# Designing an antibody Fv against an RNA-binding protein

The target is an RNA-binding protein, or possibly one domain of it: MNQKLKTKATITCPKCNFKKEEKMPTDACQHFYKCTSCGEVLKPKDGECCVFCSYADSKCPPKQFESKETV

The starting Fv, numbered sequentially along each chain: VH: QVQLVQSGAEVKKPGASVKVSCKASGYNITYSLIHWVRQAPGQGLEWMGEIYPPYAVTNYNEKFNTRVTMTRDTSTSTVYMELSSLRSEDTAVYYCVLQNYIGGTNVLEYWGQGTTVTVSS VL: DIQLTQSPSFLSASVGDRVTITCSASTSVSDVEWYQQKPGKAPKLLIYTGSILHSGVPSRFSGSGSGTEFTLTISSLQPEDFATYYCHQDSDDPWTFGQGTKLEIK

Nothing here was measured at the bench; every structure and every effect on binding comes from a prediction model.

## CDR-H3 and CDR-L3

Is H:p.Asn106Asp likely to gain or lose affinity for the target? It is likely to lose affinity.

H:Asn106, in CDR-H3, hydrogen bonds to the backbone of the target's Met24 (H: and L: mark the heavy and light chains; target residues have no prefix). The variant yields no reliable pose. Aspartate has a similar shape but trades a hydrogen bond donor for a negative charge, which may suit that backbone poorly.

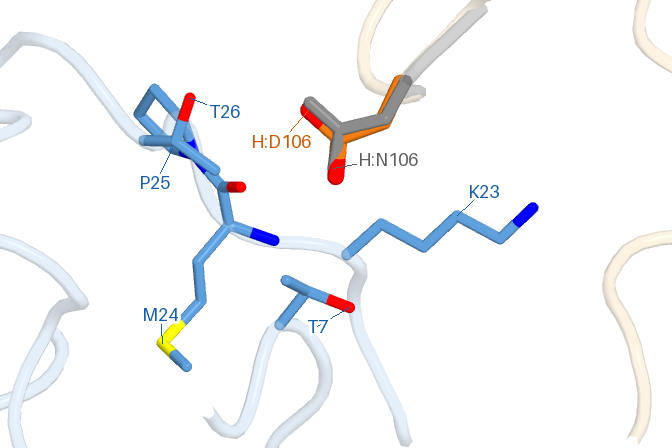
H:p.Asn106Asp near the target's Lys23, Met24 and Thr26, with the old side chain in gray, the new one in orange and target residues in blue. Dashes in these pictures mark polar contacts in a single prediction; the text counts only contacts that most of the models share.

Suppose L:p.Asp93Phe were present. Would the Fv become a poorer binder? Yes, the prediction is a poorer one.

L:Asp93, in CDR-L3, forms a salt bridge with Lys4. Phenylalanine cannot pair with that charge, which plausibly explains why the model no longer places the Fv with confidence.

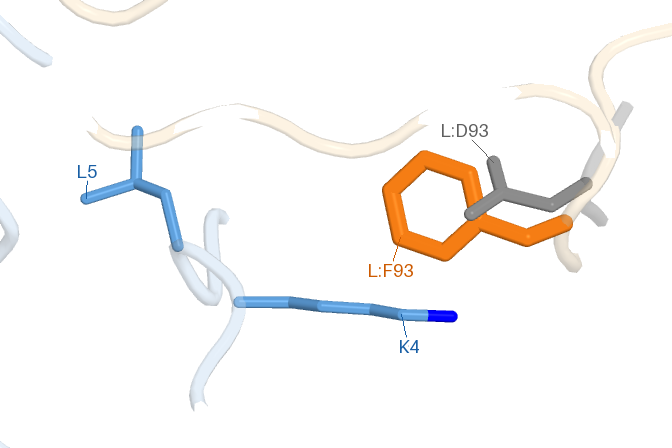
L:p.Asp93Phe beside the target's Lys4 and Leu5.

## CDR-H1 and CDR-L2

Is the H:p.Tyr31Trp + L:p.Gly50Thr variant a poorer binder than the baseline, the best design so far? Yes, it is predicted to be poorer.

H:Tyr31, in CDR-H1, rests against Asp27 and shares a backbone-to-backbone hydrogen bond with it. L:Gly50, in CDR-L2, has no consistent contact. Both mutations add bulk, but without a dependable pose neither can be singled out.

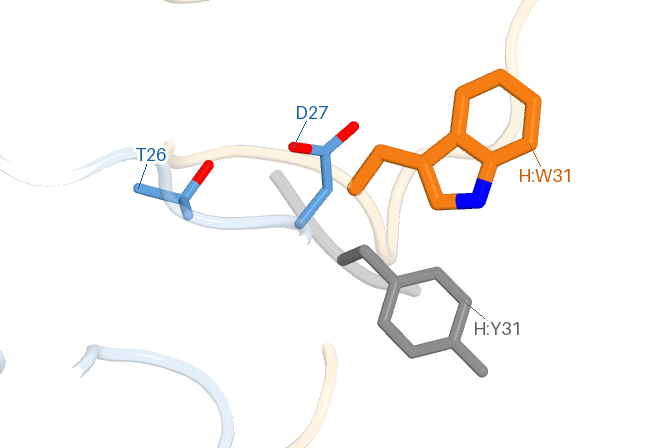
H:p.Tyr31Trp beside the target's Thr26 and Asp27.

Does H:p.Tyr31Trp alone raise binding? It doesn't; it lowers predicted binding.

The pose is again uncertain, so this mutation is enough to hurt the starting design. The old contacts do not say why, since tryptophan could in principle make the same backbone bond to Asp27.

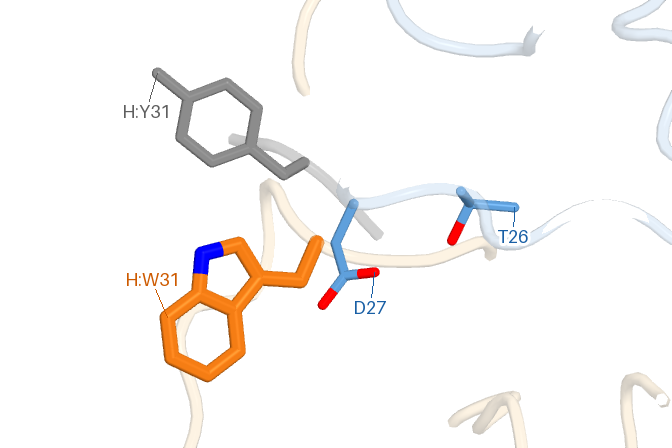
H:p.Tyr31Trp on its own, with the target's Thr26 and Asp27.

Does H:p.Tyr27Trp damage the interface? No, it likely benefits binding, and it becomes the baseline.

This CDR-H1 position only grazes Asp27, with either ring. The changes lie nearby: H:Tyr31 gains packing against Pro62, while H:Leu33 loses it against Thr26. The larger ring may act indirectly, by adjusting how the loop sits.

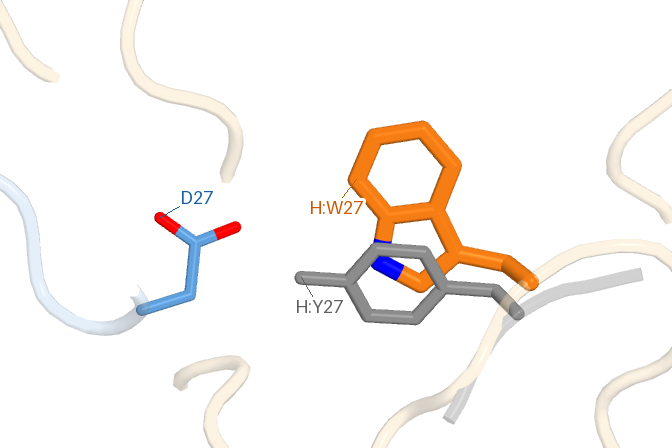
H:p.Tyr27Trp near the target's Asp27.

## CDR-L3 and the target's strands

Should we expect L:p.Ser91Trp + L:p.Trp95Tyr to gain or lose affinity? A gain is predicted, and both mutations carry forward.

L:Ser91 offers only a hydrogen bond from its backbone to Lys8. Tryptophan instead lies against Lys8, Glu21 and Lys23, strand residues whose long carbon stems can cushion a flat ring. Position L:95 goes from no stable contact to brushing Thr7 and Lys8. Meanwhile, the backbone of L:Asp90 picks up a bond to Lys8, and H:Val57 meets Leu5. The new aromatic packing is a tempting explanation, but the two mutations are not tested apart.

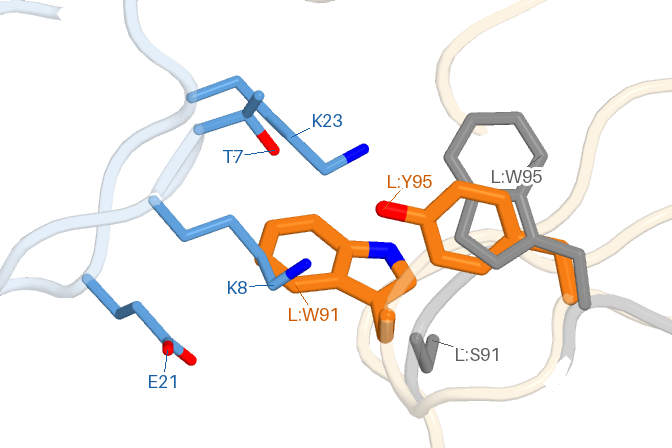
L:p.Ser91Trp + L:p.Trp95Tyr with the target's Thr7, Lys8, Glu21 and Lys23.

## The heavy-chain loops around Thr26

With H:p.Tyr52Trp + H:p.Thr105Lys in place, would the Fv become a poorer binder? Yes, a far poorer one in the model.

H:Tyr52, in CDR-H2, nestles against Leu5, Thr26 and Pro61 and hydrogen bonds to the Thr26 backbone. H:Thr105, in CDR-H3, hydrogen bonds to Lys23. The variant has no trustworthy pose. Tryptophan lacks tyrosine's hydroxyl, and lysine brings a positive charge close to Lys23, so either could be responsible.

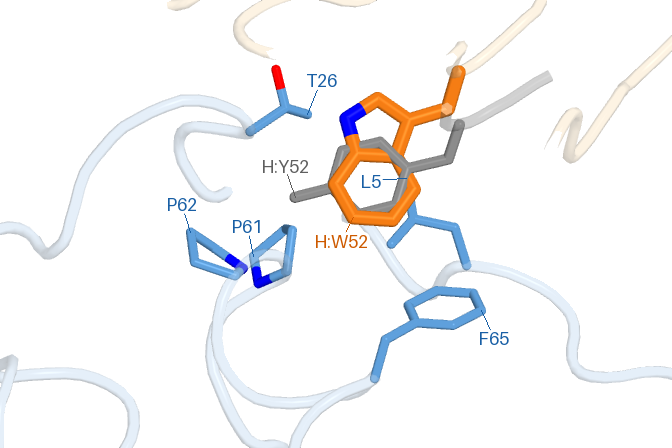
H:p.Tyr52Trp among the target's Leu5, Thr26, Pro61, Pro62 and Phe65.

Does the H:p.Tyr31Trp + H:p.Pro53Val variant bind more poorly than the baseline? No, it is computed to bind better and becomes the new baseline.

H:Trp31 keeps what the tyrosine has by this stage: a bond from its backbone to Thr26, and packing against Asp27 and Pro62. Position H:53, in CDR-H2, has no lasting contact before or after, and H:Val57 loses touch with Leu5. These contacts do not explain the gain. The same tryptophan hurts the starting design, so context seems to matter, whether it comes from replacing the rigid proline or from the mutations already adopted.

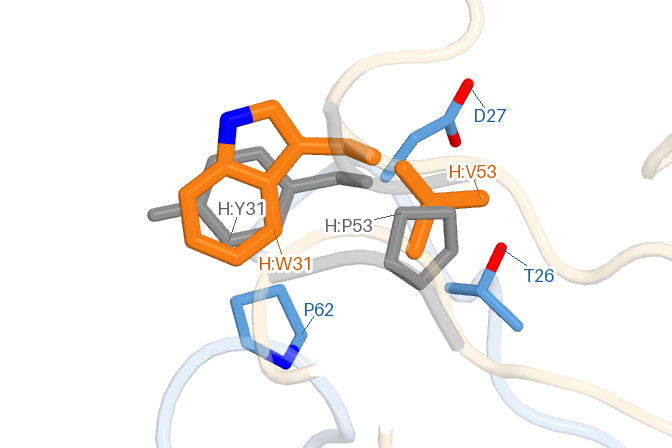
H:p.Tyr31Trp + H:p.Pro53Val with the target's Thr26, Asp27 and Pro62.

## CDR-H3 and CDR-H2

Does H:p.Tyr101Phe raise binding? It doesn't; predicted binding is about flat, and the baseline stays.

H:Tyr101, in CDR-H3, lies along Lys23, Met24 and Pro25, and hydrogen bonds to Gln30 and the Lys23 backbone. Phenylalanine loses both bonds but keeps the packing, suggesting that the ring matters more than the hydroxyl.

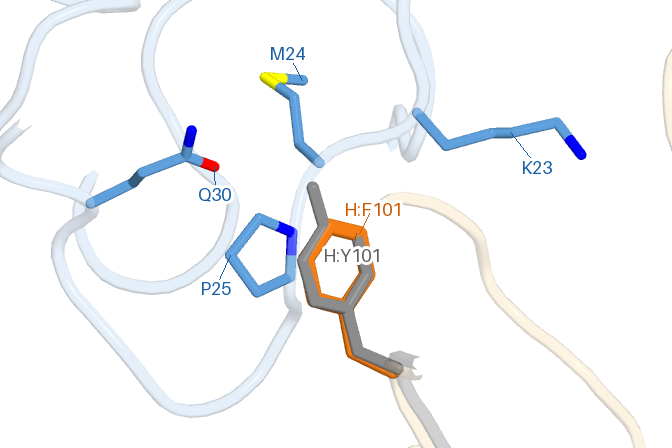
H:p.Tyr101Phe with the target's Lys23, Met24, Pro25 and Gln30.

Can you tell whether H:p.Val57Leu + H:p.Tyr101Trp damages the interface? It likely does; predicted binding suffers.

In CDR-H2, leucine meets Phe65 just as valine does. H:Trp101 keeps the packing along Lys23 to Pro25 but drops both hydrogen bonds, a loss that phenylalanine tolerates. Farther away, the bond from H:Trp31 to Thr26 and the salt bridge from L:Asp93 to Lys4 disappear. Extra bulk at either site may nudge the whole Fv out of position.

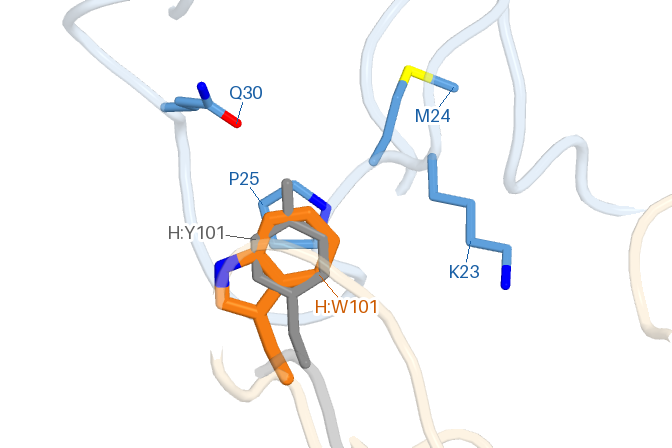
H:p.Tyr101Trp with the target's Lys23, Met24, Pro25 and Gln30.

Is H:p.Tyr52Ile likely to gain or lose affinity? It is likely to lose a great deal.

Isoleucine is hydrophobic, but it has neither a flat ring to lay against Leu5, Thr26 and Pro61 nor a hydroxyl for the Thr26 backbone. No convincing pose emerges. As a lone mutation, it shows how heavily the modelled interface depends on this tyrosine.

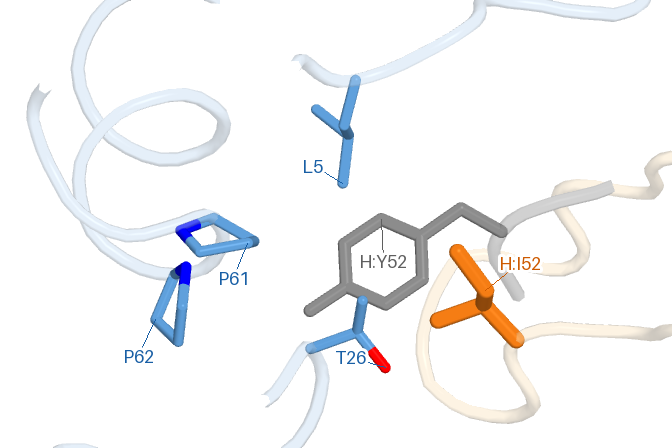
H:p.Tyr52Ile among the target's Leu5, Thr26, Pro61 and Pro62.

## CDR-H1 and CDR-L3

Suppose we introduce H:p.Trp31Tyr + L:p.Trp91Asp. Would that make a poorer binder? Yes, it is expected to.

H:Tyr31 still touches Asp27 and Pro62 but loses the backbone bond to Thr26. L:Asp91 gives up the packing across Lys8, Glu21 and Lys23 for a bond from its backbone to Lys8, and forms no salt bridge despite the nearby lysines. The bonds from H:Tyr101 to Gln30 and from L:Asp90 to Lys8 also go. Lost packing at L:91 is a plausible cause, though the paired mutation leaves that open.

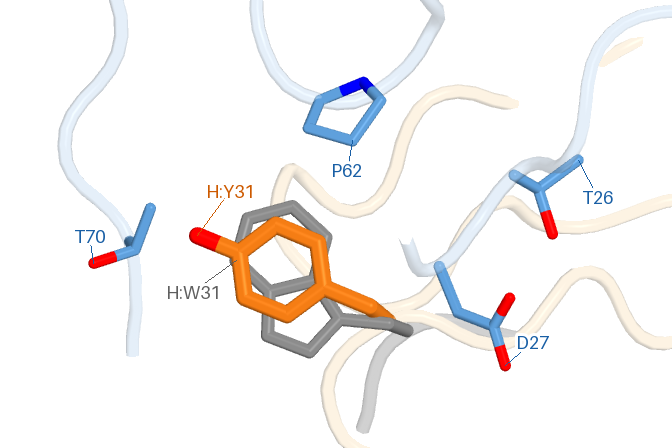
H:p.Trp31Tyr near the target's Thr26, Asp27 and Pro62.

## The heavy chain along Lys23 to Thr26

Is H:p.Tyr101His a poorer binder than the baseline? No, it is predicted to be about equivalent, and tyrosine stays.

The smaller ring holds on to Met24 and Pro25 but releases Lys23 and Gln30. Lys23 changes partners, losing its bond to H:Thr105 while gaining packing with H:Asn106 and a salt bridge with L:Glu33. That rearrangement may offset the losses.

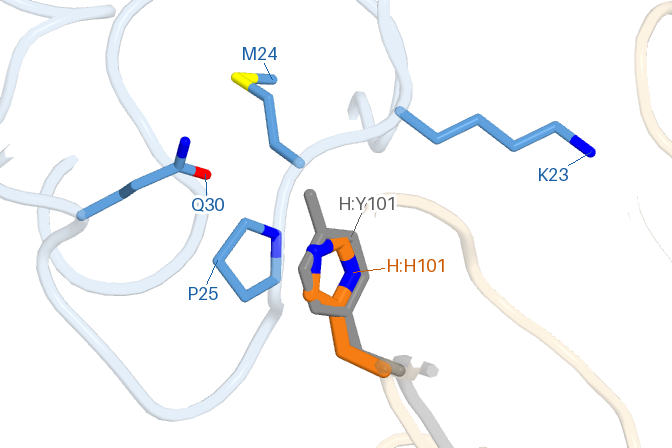
H:p.Tyr101His with the target's Lys23, Met24, Pro25 and Gln30.

Does H:p.Glu50Met + H:p.Tyr52Ser raise binding? It doesn't; predicted binding falls sharply.

H:Glu50, in CDR-H2, only skims Leu5, and methionine removes its charge. Serine keeps a hydroxyl at H:52 but is probably too short to reproduce tyrosine's packing or its bond to Thr26. The model finds no secure pose. This fits the other replacements of H:Tyr52, although the methionine may contribute.

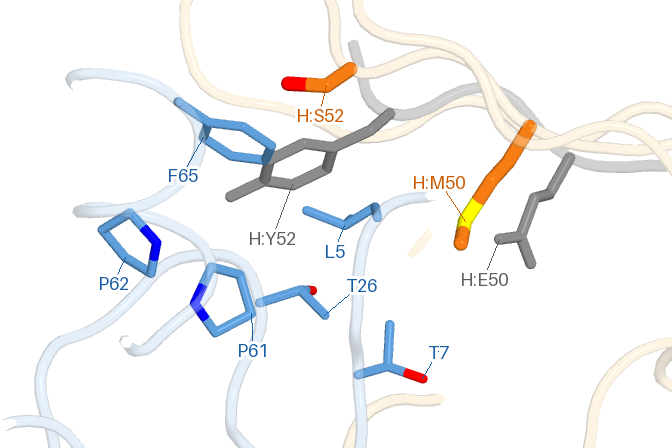
H:p.Glu50Met + H:p.Tyr52Ser near the target's Leu5, Thr7, Thr26 and Pro61.

Would H:p.Tyr101Gly damage the interface? Yes, binding likely suffers.

Glycine gives up the packing along Lys23 to Pro25 and both hydrogen bonds, leaving a faint touch on Asp27. H:Trp31 also loses Thr26 and Asp27, and H:Leu33 loses Thr26. New contacts appear (H:Tyr55 with Glu66, H:Gln99 with Thr26, and a salt bridge from L:Asp31 to Lys23), but apparently they cannot replace a ring against Met24 and Pro25.

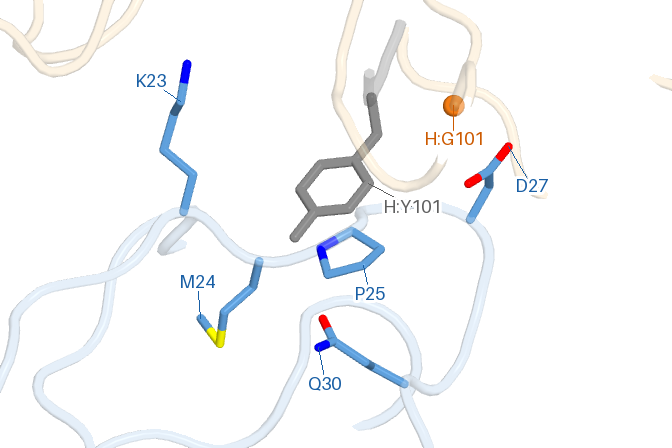
H:p.Tyr101Gly with the target's Lys23, Met24, Pro25, Asp27 and Gln30.

## What this target wants

The best design carries H:p.Tyr27Trp + H:p.Tyr31Trp + H:p.Pro53Val + L:p.Ser91Trp + L:p.Trp95Tyr. Its modelled interface is confident, and it is predicted to bind far better than the starting Fv.

Its sequence is: VH: QVQLVQSGAEVKKPGASVKVSCKASGWNITWSLIHWVRQAPGQGLEWMGEIYVPYAVTNYNEKFNTRVTMTRDTSTSTVYMELSSLRSEDTAVYYCVLQNYIGGTNVLEYWGQGTTVTVSS VL: DIQLTQSPSFLSASVGDRVTITCSASTSVSDVEWYQQKPGKAPKLLIYTGSILHSGVPSRFSGSGSGTEFTLTISSLQPEDFATYYCHQDWDDPYTFGQGTKLEIK

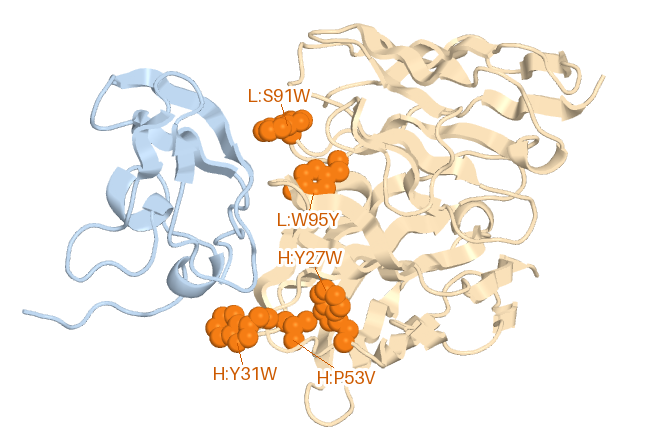
The whole final complex, with the target in pale blue, the Fv in pale orange and side chains that differ from the start as orange spheres.

The predictions favor aromatic side chains at the main packing sites. H:52 wants tyrosine, which both packs against Leu5, Thr26 and Pro61 and bonds to the target's backbone. H:101 wants a modest ring against Met24 and Pro25, with tyrosine, phenylalanine and histidine about equal. Tryptophan at L:91, adopted with L:Tyr95, covers Lys8, Glu21 and Lys23. In CDR-H1, tryptophan helps at H:27, while at H:31 it is favored only in the later design that includes H:Val53.

Around those rings, the predictions favor keeping a neutral amide at H:106 for the Met24 backbone and an acid at L:93 for Lys4. The best design also retains L:Asp90 and H:Thr105 as partners for Lys23, and H:Tyr55 and H:Val57 against Phe65, though none is tested alone.

The changes to avoid, by these predictions, are replacing H:Tyr52, stripping the ring from H:101, making H:106 acidic, swapping the charge at L:93 for a hydrophobic ring, and enlarging H:57 and H:101 together.